# Reading an antibody's interface with a SprT-like protein

The starting design was an antibody Fv, a pair of heavy (HC) and light (LC) variable domains, seated against helices and neighbouring loops of a SprT-like domain-containing protein from Flavobacteriales. All structures and binding outcomes described here were predicted by a model, not measured.

Target sequence, possibly one domain of the protein: MDQNIATYIPEAAQGQIHTLLNDKDLQITVKKDRKTRHGDYRKLKNGGHQITVNASLNPCRFLVTLLHEIAHYHAYQFYGNGIKPHGLEWKQMFQKVLVPGVSRDA

Starting design: VH: EVQLVESGGGLVQPGGSLRLSCAASGFTFSSYVMHWVRQAPGKGLEWVASIYSGVGPTSYADSVKGRFTISADTSKNTAYLQMNSLRAEDTAVYYCARLERFLYDGRTVFVVGYWGQGTLVTVSS VL: DIQMTQSPSSLSASVGDRVTITCRASQSIDSDYFAWYQQKPGKAPKLLIYSASRLQSGVPSRFSGSRSGTDFTLTISSLQPEDFATYYCQQRDSNPRLTFGQGTKVELK

This is the structural model for those sequences.
Amino acid sequence: MDQNIATYIPEAAQGQIHTLLNDKDLQITVKKDRKTRHGDYRKLKNGGHQITVNASLNPCRFLVTLLHEIAHYHAYQFYGNGIKPHGLEWKQMFQKVLVPGVSRDA
Amino acid sequence: EVQLVESGGGLVQPGGSLRLSCAASGFTFSSYVMHWVRQAPGKGLEWVASIYSGVGPTSYADSVKGRFTISADTSKNTAYLQMNSLRAEDTAVYYCARLERFLYDGRTVFVVGYWGQGTLVTVSS
Amino acid sequence: DIQMTQSPSSLSASVGDRVTITCRASQSIDSDYFAWYQQKPGKAPKLLIYSASRLQSGVPSRFSGSRSGTDFTLTISSLQPEDFATYYCQQRDSNPRLTFGQGTKVELK
Repeated sequence: MDQNIATYIPEAAQGQIHTLLNDKDLQITVKKDRKTRHGDYRKLKNGGHQITVNASLNPCRFLVTLLHEIAHYHAYQFYGNGIKPHGLEWKQMFQKVLVPGVSRDA
Repeated sequence: EVQLVESGGGLVQPGGSLRLSCAASGFTFSSYVMHWVRQAPGKGLEWVASIYSGVGPTSYADSVKGRFTISADTSKNTAYLQMNSLRAEDTAVYYCARLERFLYDGRTVFVVGYWGQGTLVTVSS
Repeated sequence: DIQMTQSPSSLSASVGDRVTITCRASQSIDSDYFAWYQQKPGKAPKLLIYSASRLQSGVPSRFSGSRSGTDFTLTISSLQPEDFATYYCQQRDSNPRLTFGQGTKVELK
């Protein structure tokens, strides 16, 4: 797992993000600023998955953008192919990943 | 070695409740999709419910929605199936199963690869 | 919902016979979400074939799987005594729901 993203997110969220990204087939790349999008998720031809997020976002916006793209990955894992990118399945997944995992254990 | 052990089955009257457990060993439980699949005597396999352990989403067959609840406790490496308002047609062997995810020829493959031995639930007057 | 229809529902065969079981999906599905299982009485299902055509580790080479359109086929090239069992196809392509065929029982003639 690439550890460079830890410096872009709030310290309190690092445990949650580590849990959500504990898969070897998912890569995260921090990109120079793009005007058309803050983040992106795609399936790679080699069977892996890639998320990209713009470097210049403040930590809270970086976190929310990252979680938006993480929701695509986990929606694919749970619901499979054939779901709409921002359909009901994605929205349900995004709501689940937005709830801080830390709050359930205190 | 991956193992799944179901427990909690037994005889129950219609309208009653049971809680099934699936104790997992040999792997990290979080980040796996776990399934409950049942088989009525002399019948085929029927999917019941799924949970994405550690991530949270659940899904249910129409025949059990509102009556059954799947859950997981990742600290105990255990999935649960709470069964309420049981009916005679819920009589079955209940299997716990793990969804496998691995790379094959550059593609991600999803297949149910590990099954427990099952626990029998009998719903009878 | 995707339905999986197996045929035949049962068959009788002798040791050494070639056995073919077909599973038809009600619409196109991804082979990477399709599998064949073997189940013996009193036992849990056992994975035989994944991705429509790939043998699971430890499964004898007499088992093979193939696909033509929406038809998936399990073949046993030379039936052995231990192969008398019920066989199920399964897919996952439409959402987290697992969909099984109704099963094919292979019996000794």

Numbering is sequential along each chain. Antibody residues are marked HC or LC, and unmarked residues belong to the target.

HC Val33, HC Tyr52, HC Pro57 and LC Pro96 gathered around the target's helical Phe78, and HC Tyr52 also hydrogen-bonded to His74. HC Arg101 formed salt bridges with Asp23 and Asp25 in an acidic target loop, while LC Tyr33 lay against Gly80 and Asn81. Each round altered the parent sequence, meaning the best design so far, and was judged against it.

## The acidic loop and the Phe78 helix

Round 1 combined HC R101P + LC Y33R, and computed binding went down. The model could not place this variant reliably. Proline removed the CDR-H3 charge that had paired with Asp23 and Asp25, and arginine replaced the CDR-L1 ring beside Asn81. Either loss could have been responsible.

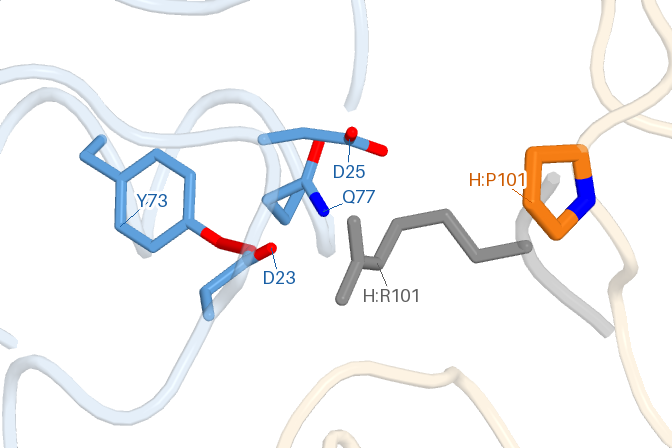
HC R101P is shown with the old side chain in gray, the new one in orange, and target Asp23, Asp25, Tyr73 and Gln77 in blue. The close-ups each come from a single predicted structure, whose polar contacts are dashed; only those that persist from model to model count as bonds in the text.

In round 2, HC Y52R + LC P96Y was predicted to be harmful, again without a dependable structure. The original residues, in CDR-H2 and CDR-L3, had both touched Phe78. A flexible cation and a bulky ring may have fitted poorly around that aromatic side chain.

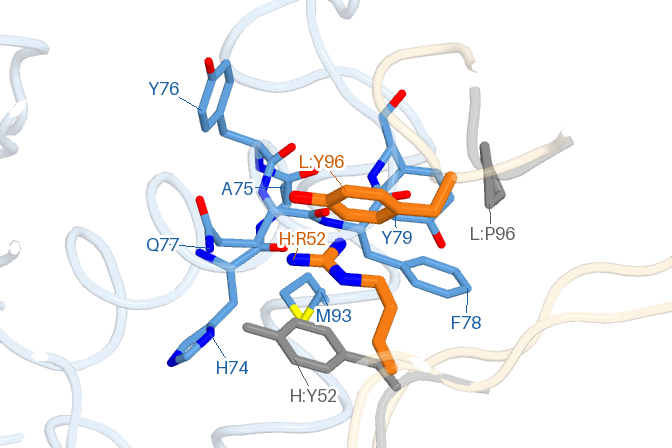
HC Y52R + LC P96Y, overlaid on the earlier pose, with target His74, Phe78 and Tyr79.

Round 3 made one CDR-H2 substitution, HC G54R, and computed binding rose sharply. Glycine had made no lasting contact. Arginine formed a salt bridge with Asp23, lay against Thr19 and Asn22, and hydrogen-bonded to their backbones. A long cationic side chain probably suits this site because it can reach both a carboxylate and backbone carbonyls. HC Ser31 also gained a hydrogen bond to Asp23. The variant became the parent sequence.

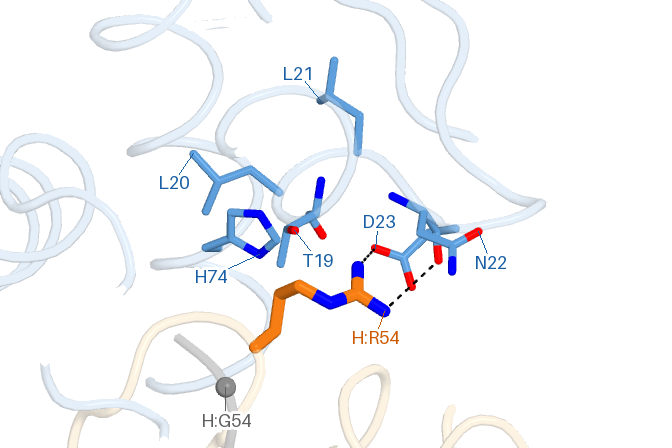
HC G54R beside target Thr19, Asn22 and Asp23.

Round 4 introduced HC Y52F + T58N + L103V + G106Q, which the model judged far less likely to bind. No trustworthy pose emerged. The substitutions removed the hydroxyl bonded to His74, shortened a leucine resting on Asn46 and Gly47, and altered two residues that only grazed the target. This round could not separate their effects.

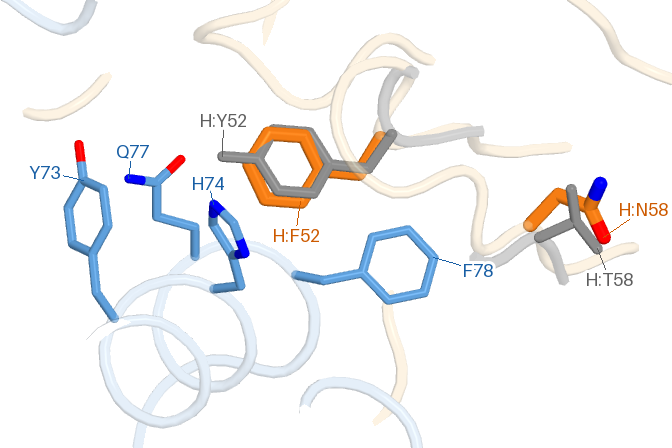
HC Y52F + T58N with target His74, Gln77 and Phe78.

With HC S31T + T58V + R101D + LC R92S in round 5, computed binding fell. HC Asp101 kept a hydrogen bond to Gln77 but lost both salt bridges, as expected for an acid facing acids. HC Thr31 lost the bond to Asp23, LC Ser92 lost the bond to the Phe78 backbone, and HC Val58 stayed peripheral. The charge reversal was a plausible cause, though not an isolated one.

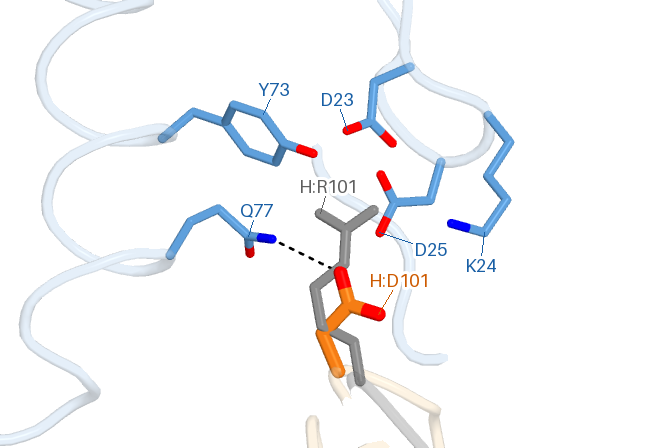
HC R101D near target Asp23, Asp25 and Gln77.

Round 6 paired HC R54W + T108R and was predicted to be damaging. Tryptophan spread across Leu20, Asn22, Asp23 and His74 and kept the bond to the Thr19 backbone, but could not form a salt bridge. HC Arg108 gained one with Asp25, while HC Arg101 lost its bond to Gln77. The new contacts apparently did not repay those given up.

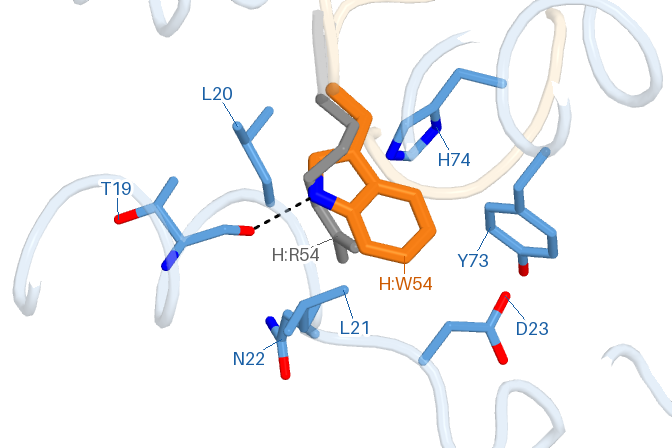
HC R54W among target Thr19, Leu20, Asn22, Asp23 and His74.

Round 7 placed HC S31D + V33T in CDR-H1, a pair predicted to be tolerated, with no clear gain. Threonine, similar in shape to valine, still touched Phe78. Aspartate exchanged a hydrogen bond to Asp23 for a nearby like charge, and HC Arg54 lost some contacts. The contacts do not explain why this cost so little. The parent sequence was retained.

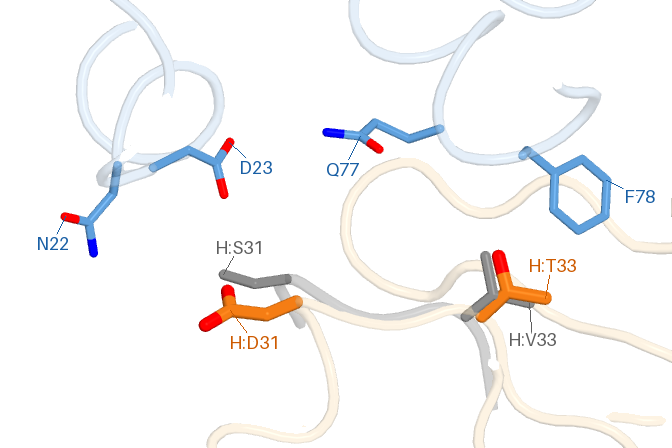
HC S31D + V33T with target Asn22, Asp23, Gln77 and Phe78.

Round 8 tested HC Y52F alone, and computed binding dropped steeply. Phenylalanine still lay against His74, Gln77 and Phe78, but had no hydroxyl to bond with His74. HC Arg54 picked up a bond to that histidine while losing its hold on Thr19 and the Asn22 backbone. The hydroxyl therefore seemed important, perhaps partly for organizing its neighbours, and its removal could have been enough to account for round 4.

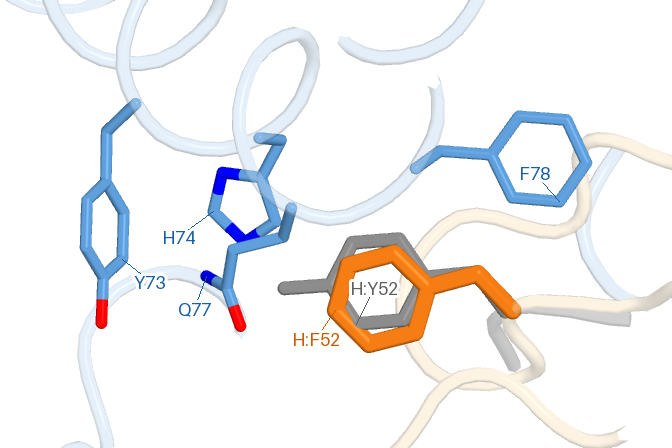
HC Y52F against target Tyr73, His74, Gln77 and Phe78.

## The Lys96 helix and the charged contacts

In round 9, the CDR-H2 pair HC P57E + T58I was predicted to be harmful. Glutamate preserved proline's packing on Phe78, Met93 and Lys96, adding a hydrogen bond to Tyr79 and a salt bridge with Lys96. Isoleucine only brushed Phe78, and HC Val55 lost contact with Lys96 and Val97. Stripping water from a carboxylate beside nonpolar residues may have cost more than the new bonds returned.

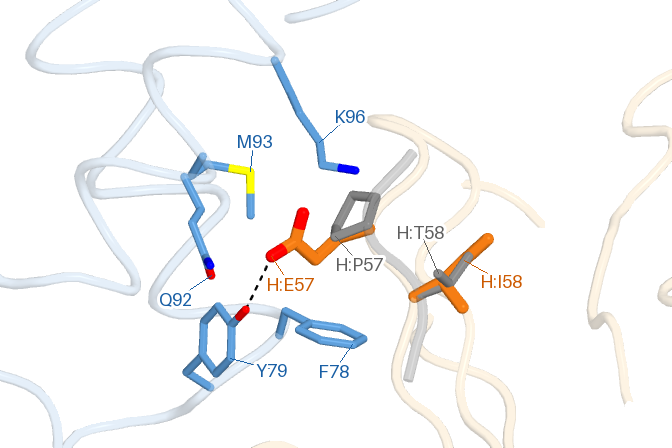
HC P57E + T58I beside target Phe78, Tyr79, Met93 and Lys96.

Round 10 tried HC R101Y, which left the antibody much less likely to bind, by the model. Its placement was too uncertain to interpret. Arginine had bridged Asp23 and Asp25 and hydrogen-bonded to Tyr73 and Gln77. This single substitution suggested that a rigid, neutral ring could not stand in for a flexible cation there.

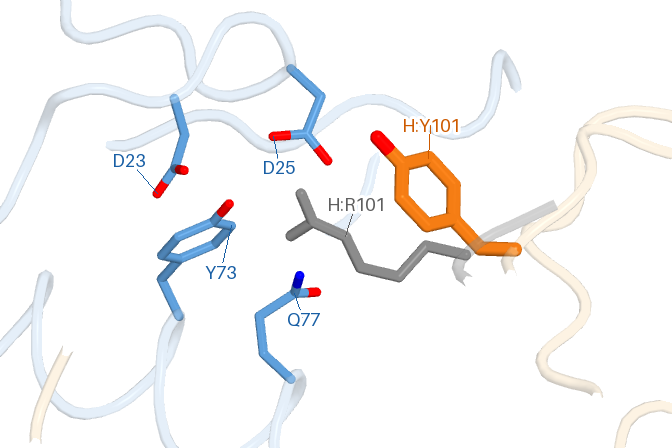
HC R101Y with target Asp23, Asp25, Tyr73 and Gln77.

Round 11 combined HC R54N + R101A and was predicted to be severely damaging, with no reliable pose. Both original arginines had formed salt bridges to the acidic loop. Their shorter, neutral replacements presumably left it without a charged partner.

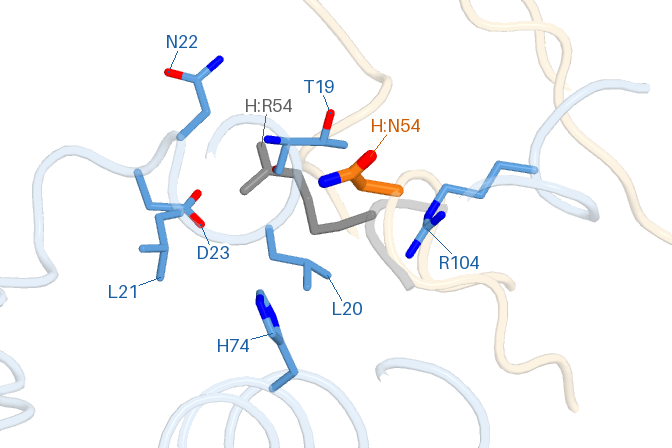
HC R54N, overlaid on the earlier pose, with target Thr19, Asn22 and Asp23.

In round 12, HC I51V + P57M was predicted to be helpful. Methionine kept proline's contacts with Phe78, Met93 and Lys96 and extended to Gln92, while HC Val51 had no steady partner. HC Val55 lost the same contacts as in round 9, so that loss alone did not decide either outcome. A flexible, nonpolar side chain plausibly suited this patch between helices, although HC Val51 may have helped indirectly. Both substitutions were carried forward.

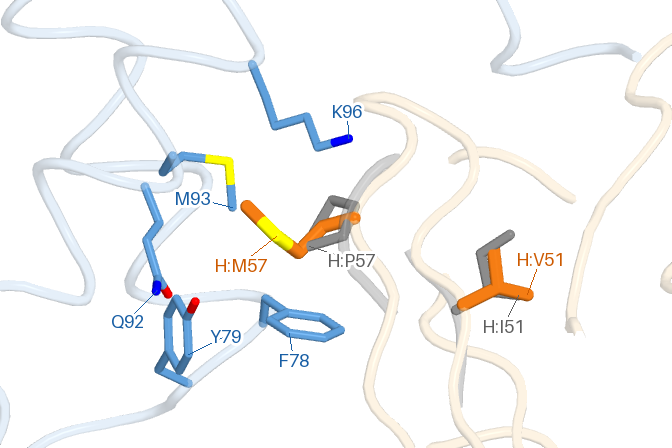
HC I51V + P57M with target Phe78, Gln92, Met93 and Lys96.

Round 13 brought together HC R101K + LC Y33N + D93E + S94A, and computed binding went up. HC Lys101 retained a positive charge and the Gln77 bond, but lost the salt bridges and the Tyr73 bond. LC Asn33 gave up the contacts with Gly80 and Asn81, while LC Glu93 and LC Ala94 merely skimmed Tyr79. These contacts do not account for the gain. All four substitutions entered the parent sequence.

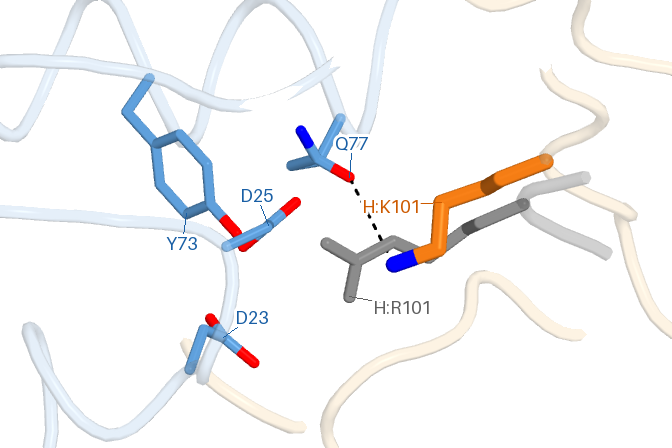
HC R101K near target Asp23, Asp25, Tyr73 and Gln77.

Round 14 applied HC R54G + M57P + LC F34L + R92F, and computed binding fell a long way. The HC reversions removed the Asp23 salt bridge, the Asn22 backbone bond and the Gln92 contact. LC Phe92 lost the bond to the Phe78 backbone, and LC position 34 remained out of contact. HC Lys101 gained a salt bridge with Asp25, evidently too little compensation. Given round 3, losing HC Arg54 probably contributed heavily.

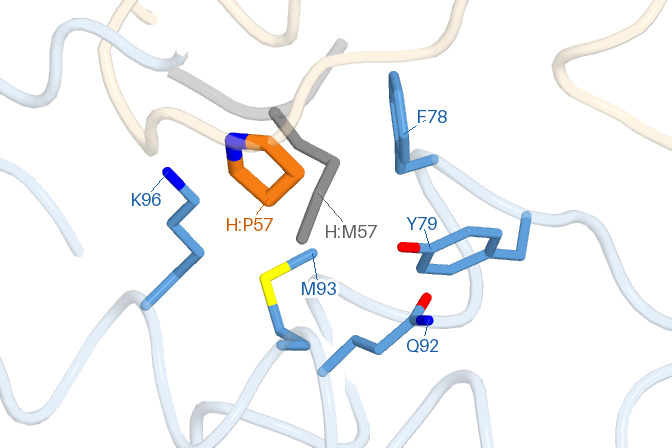
HC M57P beside target Phe78, Gln92, Met93 and Lys96.

In round 15, HC R54K + T108E was predicted to be advantageous. Lysine preserved the Asp23 salt bridge and the Asn22 backbone bond while resting on Thr19 and His74. In CDR-H3, threonine had simply touched Tyr76, whereas glutamate hydrogen-bonded to Tyr76 and His49 and reached Gly47. It also came close to the like charge of Asp25, perhaps offset by a new salt bridge from HC Lys101 to that aspartate. Both substitutions were kept, with their separate contributions unknown.

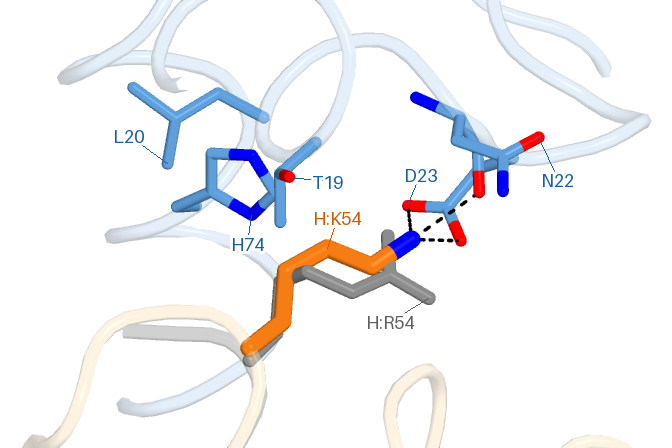
HC R54K among target Thr19, Asn22, Asp23 and His74.

## CDR-H2 and the tip of CDR-H3

Round 16 introduced HC Y52P + S59G, a pair predicted to be very harmful. The model found no convincing arrangement. Proline removed both the ring that had covered His74, Gln77 and Phe78 and the hydroxyl bonded to His74, and it may have distorted the loop. HC Ser59 had only grazed Phe78, making the tyrosine's loss the likelier cause.

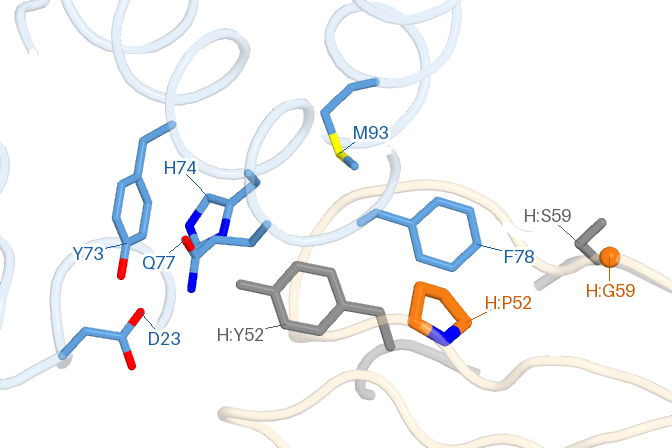
HC Y52P + S59G, overlaid on the earlier pose, with target His74, Gln77 and Phe78.

Round 17 tested HC G56L, which was predicted to be harmless but offered no clear advantage. Leucine made the same hydrogen bond to Lys96 as glycine. Because that bond came from the antibody's backbone, the side chain probably mattered little. The substitution was not adopted.

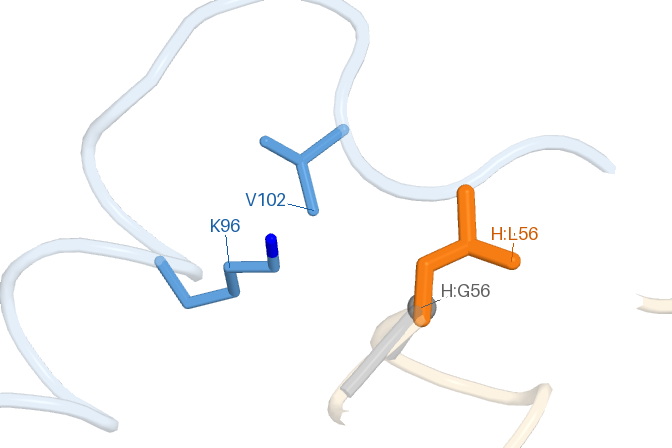
HC G56L with target Lys96 and Val102.

With HC L103Y + G106V in round 18, computed binding went down. Tyrosine traded leucine's contact with Asn46 for one with Gly47 and a hydrogen bond to Asp25. Valine reached Lys45, where glycine had only brushed Asn46, and HC Glu108 lost its contact with Gly47. The added bulk may have unsettled the tip of CDR-H3, and the parent sequence stood.

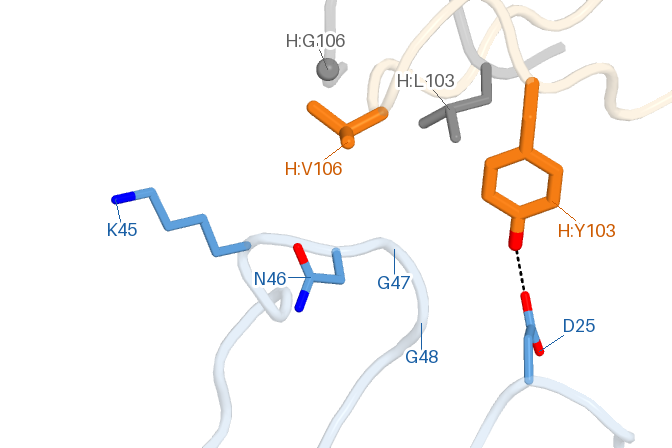
HC L103Y + G106V near target Asp25, Lys45, Asn46 and Gly47.

## The interface as a whole

The best design was the one from round 15, which the model found far more likely to bind than the start. It carried HC I51V + G54K + P57M + R101K + T108E and LC Y33N + D93E + S94A.

Its sequence: VH: EVQLVESGGGLVQPGGSLRLSCAASGFTFSSYVMHWVRQAPGKGLEWVASVYSKVGMTSYADSVKGRFTISADTSKNTAYLQMNSLRAEDTAVYYCARLEKFLYDGREVFVVGYWGQGTLVTVSS VL: DIQMTQSPSSLSASVGDRVTITCRASQSIDSDNFAWYQQKPGKAPKLLIYSASRLQSGVPSRFSGSRSGTDFTLTISSLQPEDFATYYCQQREANPRLTFGQGTKVELK

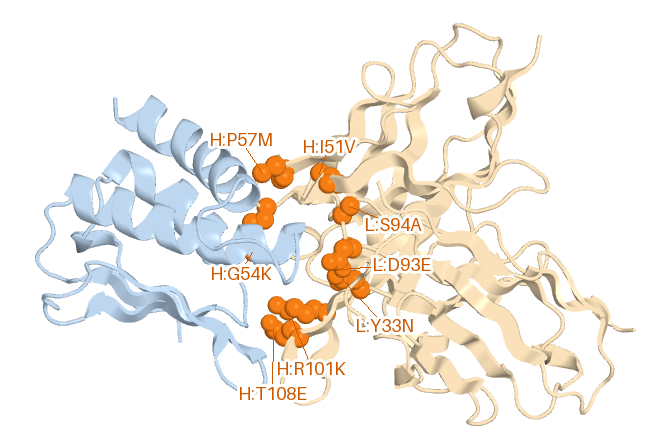
The final complex, with the target in pale blue, the antibody in pale orange, and side chains that differ from the start as orange spheres.

The predictions favor a binder that surrounds Phe78 while offering positive charge to the Asp23 and Asp25 loop. The clearest evidence, from single substitutions, supports tyrosine at HC 52, with its hydroxyl on His74, and long cationic side chains at HC 54 and HC 101. Arginine and lysine both served at those two sites.

Evidence from combined substitutions favors methionine at HC 57, against Phe78 and Met93, and a hydrogen-bond acceptor such as glutamate at HC 108, beside His49 and Tyr76. HC Val33, HC Phe110 and LC Pro96 completed the packing on the Phe78 helix, while HC 31, 33 and 56 tolerated some change.

The predictions argue against removing the HC 52 hydroxyl or the positive charge at HC 54 or HC 101. Less firmly, they disfavor an acid at HC 57 and extra bulk at HC 103 and HC 106. Additional contacts alone did not ensure better computed binding, so each is best weighed against the interactions it displaces.